Researcher: A lone strand aspartate sits among the helices and loops of this site on 5-carboxymethyl-2-hydroxymuconate delta-isomerase, from Gammaproteobacteria.

The target is: MPHCIIEYSNNIESLTDMSALLKSVYEGALASSLFAPEDIKCRAIPYMHYYMGVSPSDFIHVVLKILQGRNEQQKADLSAHVLEALKALPFTDISITVEVVDINVSSYQKEVRSESS

The starting minibinder is: HNYFLSAEKRKEKIEEYREEFLAMREELEASGGGTEFARLEFYPVARRIRKVFRTYAAQGVEFDEDSLELLAMAKEAIAEYEASR

Structure prediction before any mutation:
């Protein structure tokens, strides 16, 4: 289901709480109405070494990996919702980008194990 | 509201930047300060420091003398490089 991968310039860690960033992306994906809440998985990875010239000084790039089968409008709506959630954060001098990538259904495997209760 | 770093985390980040800035300034001085190093390595660090302080100031953070000294050094480095371009 949706794997939301947040790539960012490491200075972002000095500007915002990372749990808040992860939650913003989660909420954006949820707002698309394409996924059940339990299926959305978010994670973040810093880039310690990058070059972007003088401005903008930071970036956040989100890759939304979803199972193939959504049409182009659904994918565009998904990335727009995630971008809107990120725009609500008080960043300045930053490049924020979101893309959607299809996961090949025939080669995707999943197992979820829940704690018994 | 939930987006702000804790005071402890802010202090940790300022110390990390201080260490990085001072090490790079020393390297710049030892190497004779080539324009490429200043442009590609040192100037971006100084700009990142300034951005962090602007962000914290907008949140109402008050800075101690040592932190204000770091900010002043970063501003000086920015001004010197921009004047040399």
């Amino acid at each position: 289901m949706p794997h939301c991968i947040i790539e960012y310039s490491n200075n972002i860690e000095s500007l915002t709480d990372m749990s808040a960033l992860l939650k913003s992306v989660y909420e954006g994906a949820l707002a698309s109405s394409l996924f059940a809440p339990e299926d959305i998985k978010c994670r973040a990875i810093p880039y310690m070494h990058y070059y972007m010239g003088v401005s903008p000084s930071d970036f956040i790039h989100v890759v939304l990996k979803i199972l193939q089968g959504r049409n182009e409008q659904q994918k565009a709506d998904l990335s727009a919702h995630v971008l809107e959630a990120l725009k609500a954060l008080p960043f300045t001098d930053i490049s924020i980008t979101v893309e959607v990538v299809d996961i090949n259904v025939s080669s995707y495997q999943k197992e979820v194990r829940s704690e018994s209760s | 509201h939930n987006y702000f770093l804790s005071a402890e985390k802010r202090k940790e980040k300022i110390e990390e930047y201080r260490e990085e800035f001072l090490a790079m300034r020393e390297e710049l001085e030892a190497s004779g300060g080539g324009t490429e190093f200043a442009r590609l390595e040192f100037y971006p660090v100084a700009r990142r420091i300034r951005k962090v302080f602007r962000t914290y100031a907008a949140q109402g953070v008050e800075f101690d003398e040592d932190s204000l000294e770091l900010l002043a050094m970063a501003k000086e480095a920015i001004a010197e490089y921009e004047a040399s371009r």

How does it meet that aspartate?

Modeller: Binder K51, on helix 2, forms a salt bridge with it, target D58. Helix 1 and the binder's N-terminal loop lie along target N11 to A20. All structures and binding outcomes here are computer predictions, not measurements.

Researcher: What do L40F, Y43W and K51N do on helix 2?

Modeller: The design is predicted to bind more weakly than the start, and has no reliable pose. K51 bridges D58 and hydrogen-bonds to target S57 and the T92 and D93 backbone. Short, neutral asparagine probably cannot do the same, though the larger rings at 40 and 43 may contribute.

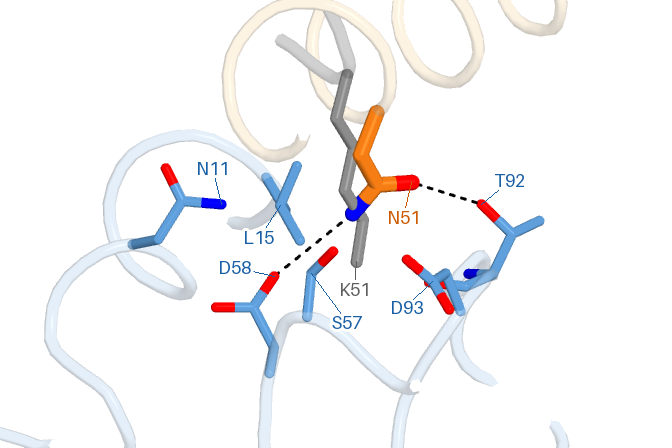
K51N near target S57, D58, T92 and D93, with the old side chain gray, the new orange and target residues blue. Here and below, any dashes link polar atoms that lie close in one sampled model; the text counts only contacts that most of the models share.

Researcher: And Y3D in the loop, with R47E and R48K on helix 2?

Modeller: That is a poorer predicted binder, again without a trustworthy pose. Aspartate gives up the ring resting on target A20 and L89, and both new acids may be unwelcome near target D17 and D93. The start remains the running best.

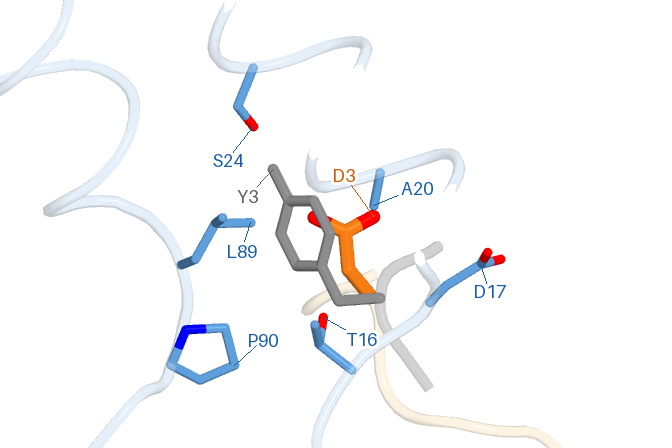
Y3D near target T16, D17, A20 and L89.

Researcher: What about E8A and E19R on helix 1, plus P44M and T55F on helix 2?

Modeller: This design is predicted to bind more tightly and becomes the running best. T55 touches target L15, whereas F55 also reaches P90, plausibly covering more nonpolar surface. M44 brushes the target loop around G53, and positions 8 and 19 make no lasting contact. No swap can claim sole credit.

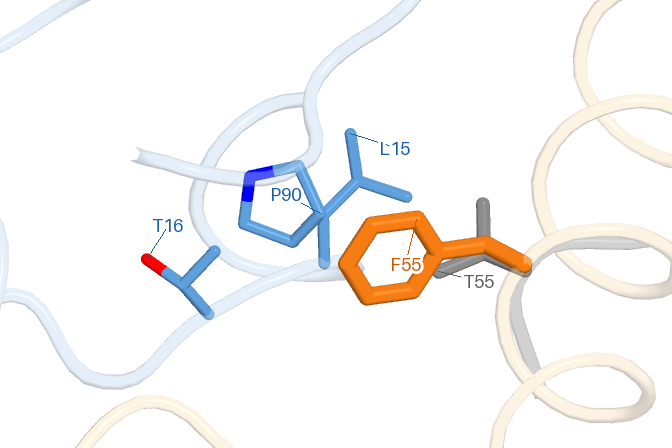
T55F beside target L15, T16 and P90.

Researcher: How about E20R on helix 1, with F37A and R48Q on helix 2?

Modeller: It is a better predicted binder, so all three carry forward. R48 only leans on target N11, while Q48's amide hydrogen-bonds to N11 and the S57 backbone. That may outweigh losing F37's contact with target Y51. Position 20 stays off the interface.

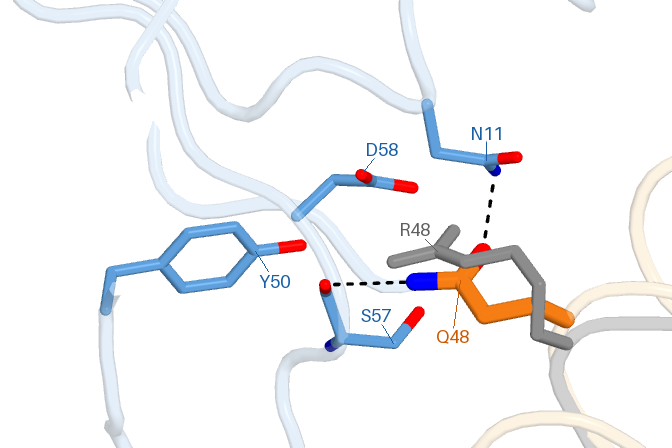
R48Q among target N11, S57 and D58.

Researcher: Take K13L on helix 1, with M44V and V52Y on helix 2.

Modeller: The design is predicted to bind much more weakly than the running best. L13 loses target E13, the shorter V44 loses target Y51, and Y52 meets S14 instead of L15. Q48 also lets go of S57. Poorer nonpolar fit along helix 2 may be responsible.

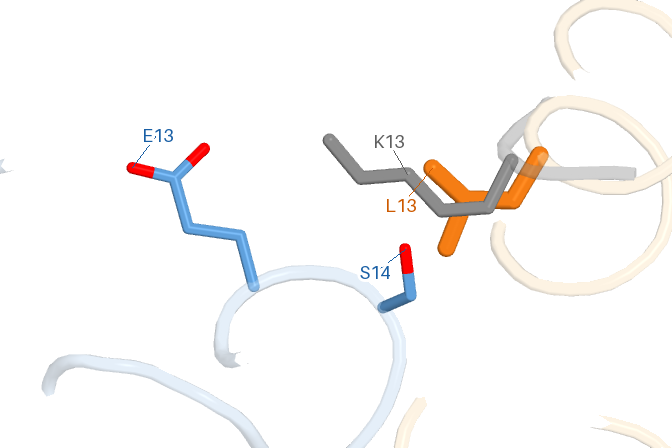
K13L beside target E13 and S14.

Researcher: What follows from N2D and Y3M in the loop, and Y56R on helix 2?

Modeller: A far poorer predicted binder. M3 keeps the backbone bonds to target T16 and D17, trading A20 for P90, and R56 still bonds to the S14 backbone. D2 may be repelled by D17, but these contacts hardly explain so large a drop.

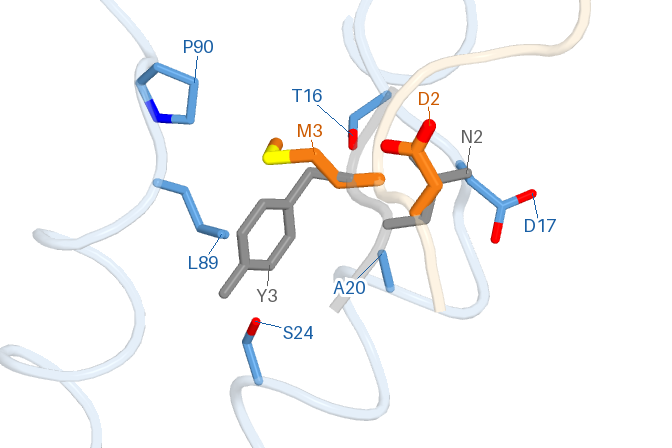
Y3M and N2D near target T16, D17, A20 and L89.

Researcher: And L5I in the loop, with L40F and Y43W?

Modeller: It is predicted to bind more weakly. L5 lies against target S14, L15 and T16, but isoleucine, branching nearer the backbone, misses L15. F40 meets target Y51 as M44 loses it, and W43 touches V54 as tyrosine does, so the extra bulk seems to add little.

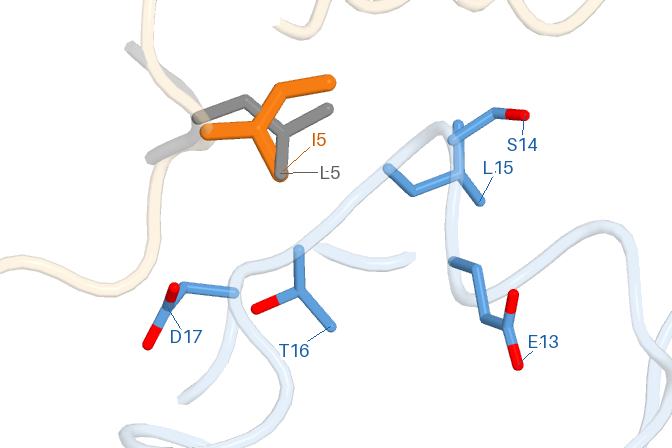
L5I along target S14, L15 and T16.

Researcher: How do R47A, Q48S and Y56L fare on helix 2?

Modeller: They give a much poorer predicted binder. A47 no longer reaches target V54, S48 touches N11 without glutamine's hydrogen bonds, and L56 leaves S14. Side chains at 47 and 48 probably need their length.

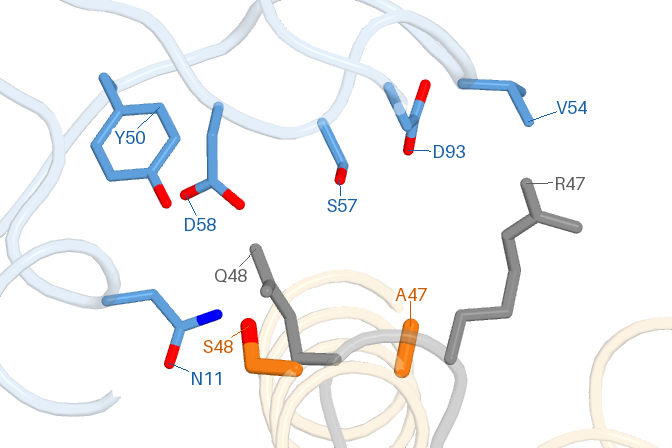
Q48S and R47A near target N11, V54, S57 and D93.

Researcher: What about N2G in the loop, Y17L on helix 1 and F55M on helix 2?

Modeller: This one is predicted to bind far more weakly. M55 retains target L15, P90 and F91, and position 2 stays peripheral. Leucine lacks Y17's hydroxyl and loses the bond to target N11, while Q48 loses its S57 bond. Despite a new bridge from R47 to target D93, the disturbed polar network may be costly.

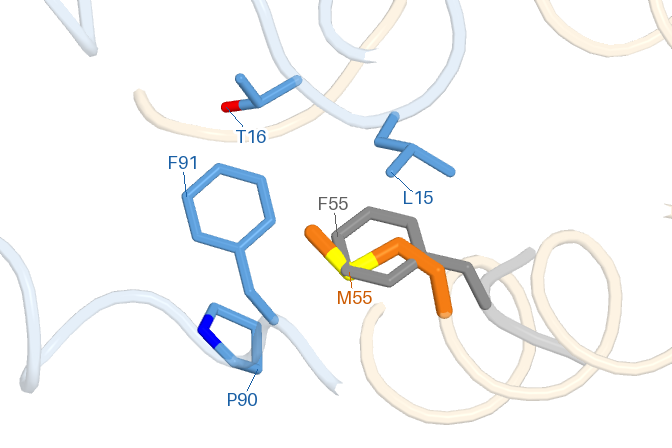
F55M against target L15, P90 and F91.

Researcher: Suppose F55M comes with Y3H and V52K.

Modeller: The result is a far poorer predicted binder with no dependable pose. Y3 rests on target A20 and L89, and V52 on L15. More polar histidine and charged lysine presumably suit those greasy spots badly.

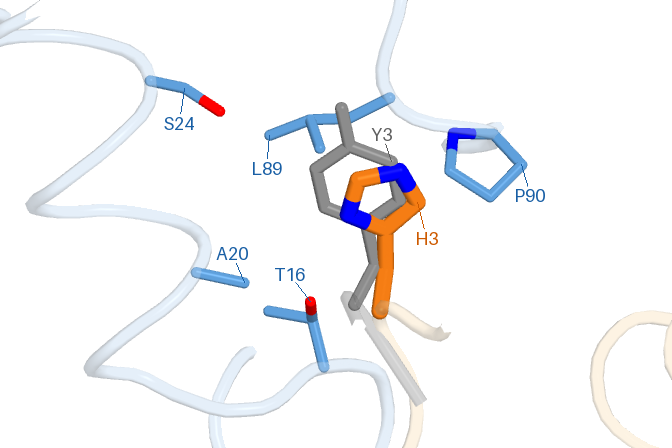
Y3H near target T16, A20 and L89.

Researcher: And N2S, with Y43H, K51R and Q59I on helix 2?

Modeller: That design is predicted to bind much more weakly. R51 bridges both target D58 and D93, but loses lysine's hydrogen bonds to S57 and the D93 backbone. Geometry may matter here as well as charge, although H43 also loses target V54. Positions 2 and 59 contribute little contact either way.

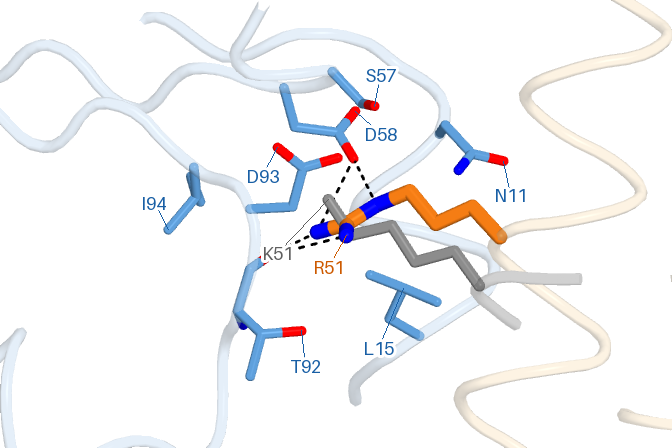
K51R among target S57, D58, T92 and D93.

Researcher: What happens at the chain ends with H1N, F4L and R85Q?

Modeller: We get a better predicted binder, the new running best. Faint contacts from H1 to target K23 and from F4 to P90 disappear, and position 85 stays clear of the target. The contacts do not explain the gain.

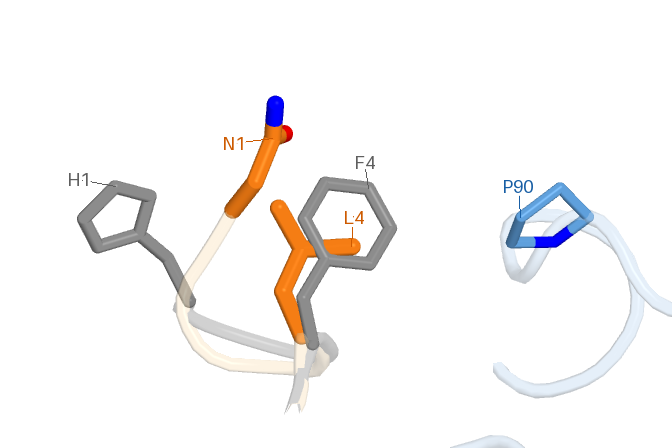
F4L and H1N, with target P90.

Researcher: How about L5M, Y17Q and Q48E?

Modeller: The design is predicted to bind far more weakly than the running best. M5 loses target L15 and D17, while Q17 preserves the N11 bond. E48 loses the bonds to N11 and S57. Glutamate lacks glutamine's donor group and brings negative charge near D58, a plausible penalty.

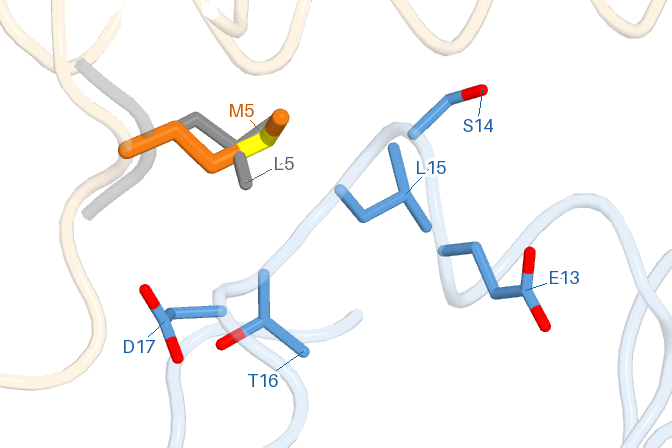
L5M beside target S14, L15, T16 and D17.

Researcher: And L5Y, Y17S, R47Y and V52H?

Modeller: It is a much poorer predicted binder, and its placement is uncertain. Rings at 5 and 52 may crowd target S14 and L15, serine is probably too short to reach N11, and position 47 loses its charge. Those effects cannot be separated.

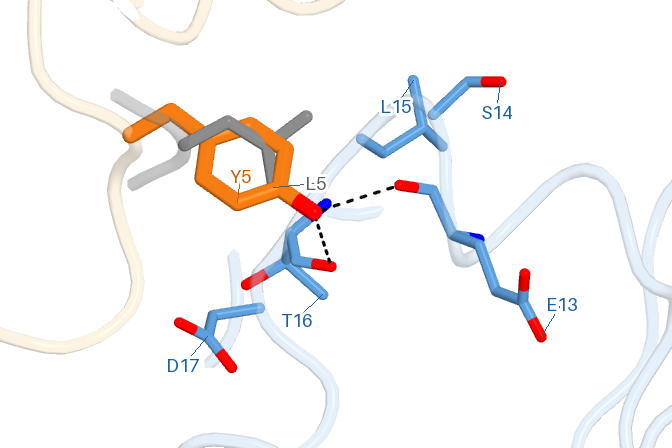
L5Y near target S14, L15 and T16.

Researcher: What do E26A on helix 1, and Y56N and Q59A on helix 2, do?

Modeller: This design is predicted to bind more tightly and takes over as the running best. N56 drops tyrosine's bond to the target S14 backbone, so that bond appears dispensable. Positions 26 and 59 have no stable contact before or after. The benefit may be indirect: binder Y17 now rests on S14, and M44 and R47 engage V54 more closely.

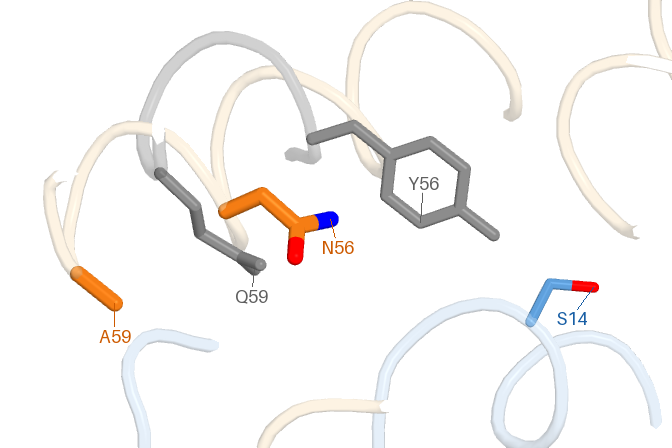
Y56N and Q59A, with target S14.

Researcher: What about Y3F, with R47E and R54M on helix 2?

Modeller: It is predicted to bind much more weakly, with no credible pose. In the running best, R47 bonds to the target V54 backbone and bridges D93, which glutamate would likely repel. Losing Y3's hydroxyl or R54's glancing contact with target T92 could also matter.

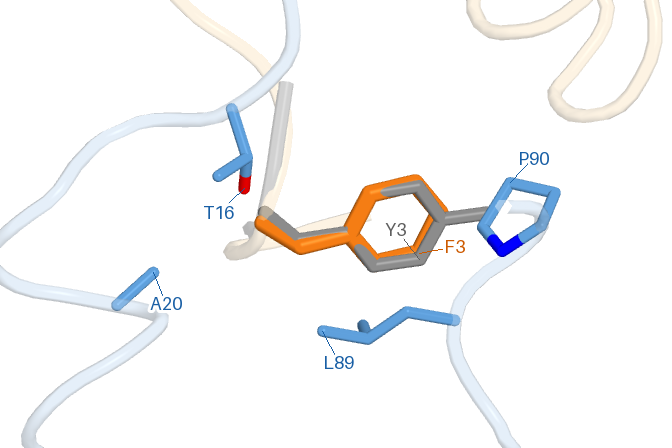
Y3F near target T16, L89 and P90.

Researcher: And L5M, R47Y and R54D?

Modeller: That is a poorer predicted binder. M5 trades target L15 and T16 for D17. Y47 touches P56 and hydrogen-bonds to D93, but gives up the salt bridge and the V54 bond, while D54 leaves T92. Losing positive charge beside this acidic patch may hurt.

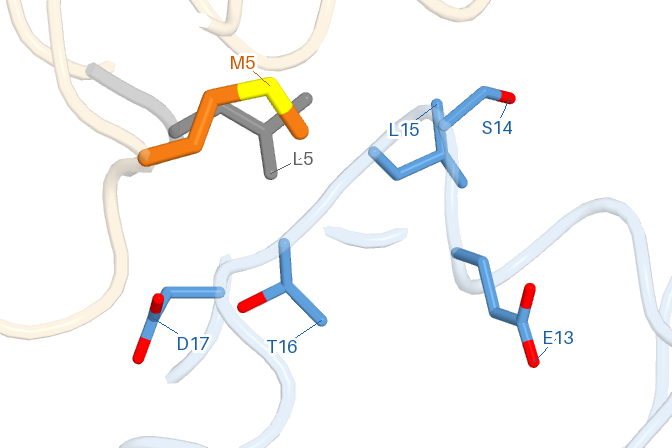
L5M along target S14, L15, T16 and D17.

Researcher: Which design is best overall?

Modeller: The one completed by E26A, Y56N and Q59A. It is a far better predicted binder than the start, with a confidently modelled interface.

Its sequence is: NNYLLSAAKRKEKIEEYRRRFLAMRAELEASGGGTEAARLEFYMVARQIRKVFRFNAAAGVEFDEDSLELLAMAKEAIAEYEASQ

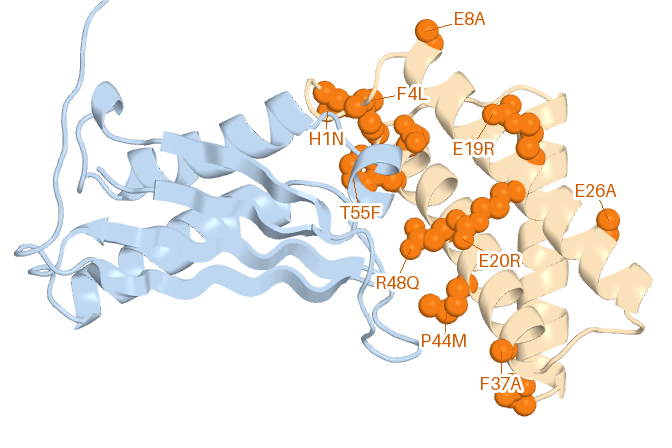
The final complex, with the target pale blue, the binder pale orange and side chains differing from the start as orange spheres.

Researcher: What does this target want from a binder?

Modeller: Since the swaps come in groups, each preference is an inference. On the polar side, the predictions favor lysine at binder position 51 for target S57, D58 and the T92 and D93 backbone, and arginine at 47 for V54 and D93. Glutamine at 48 and tyrosine at 17 supply neutral hydrogen bonding around target N11 and S57.

Around target L15, they favor leucine at 5, compact valine at 52 and phenylalanine at 55, which also covers P90 and F91. Methionine at 44 lies against target V54. Tyrosine at 3 rests on L89 and P90 while its backbone bonds to T16 and D17.

They disfavor acids at 3, 47 and 48, bulky or charged residues at 52, and replacing K51, even with arginine.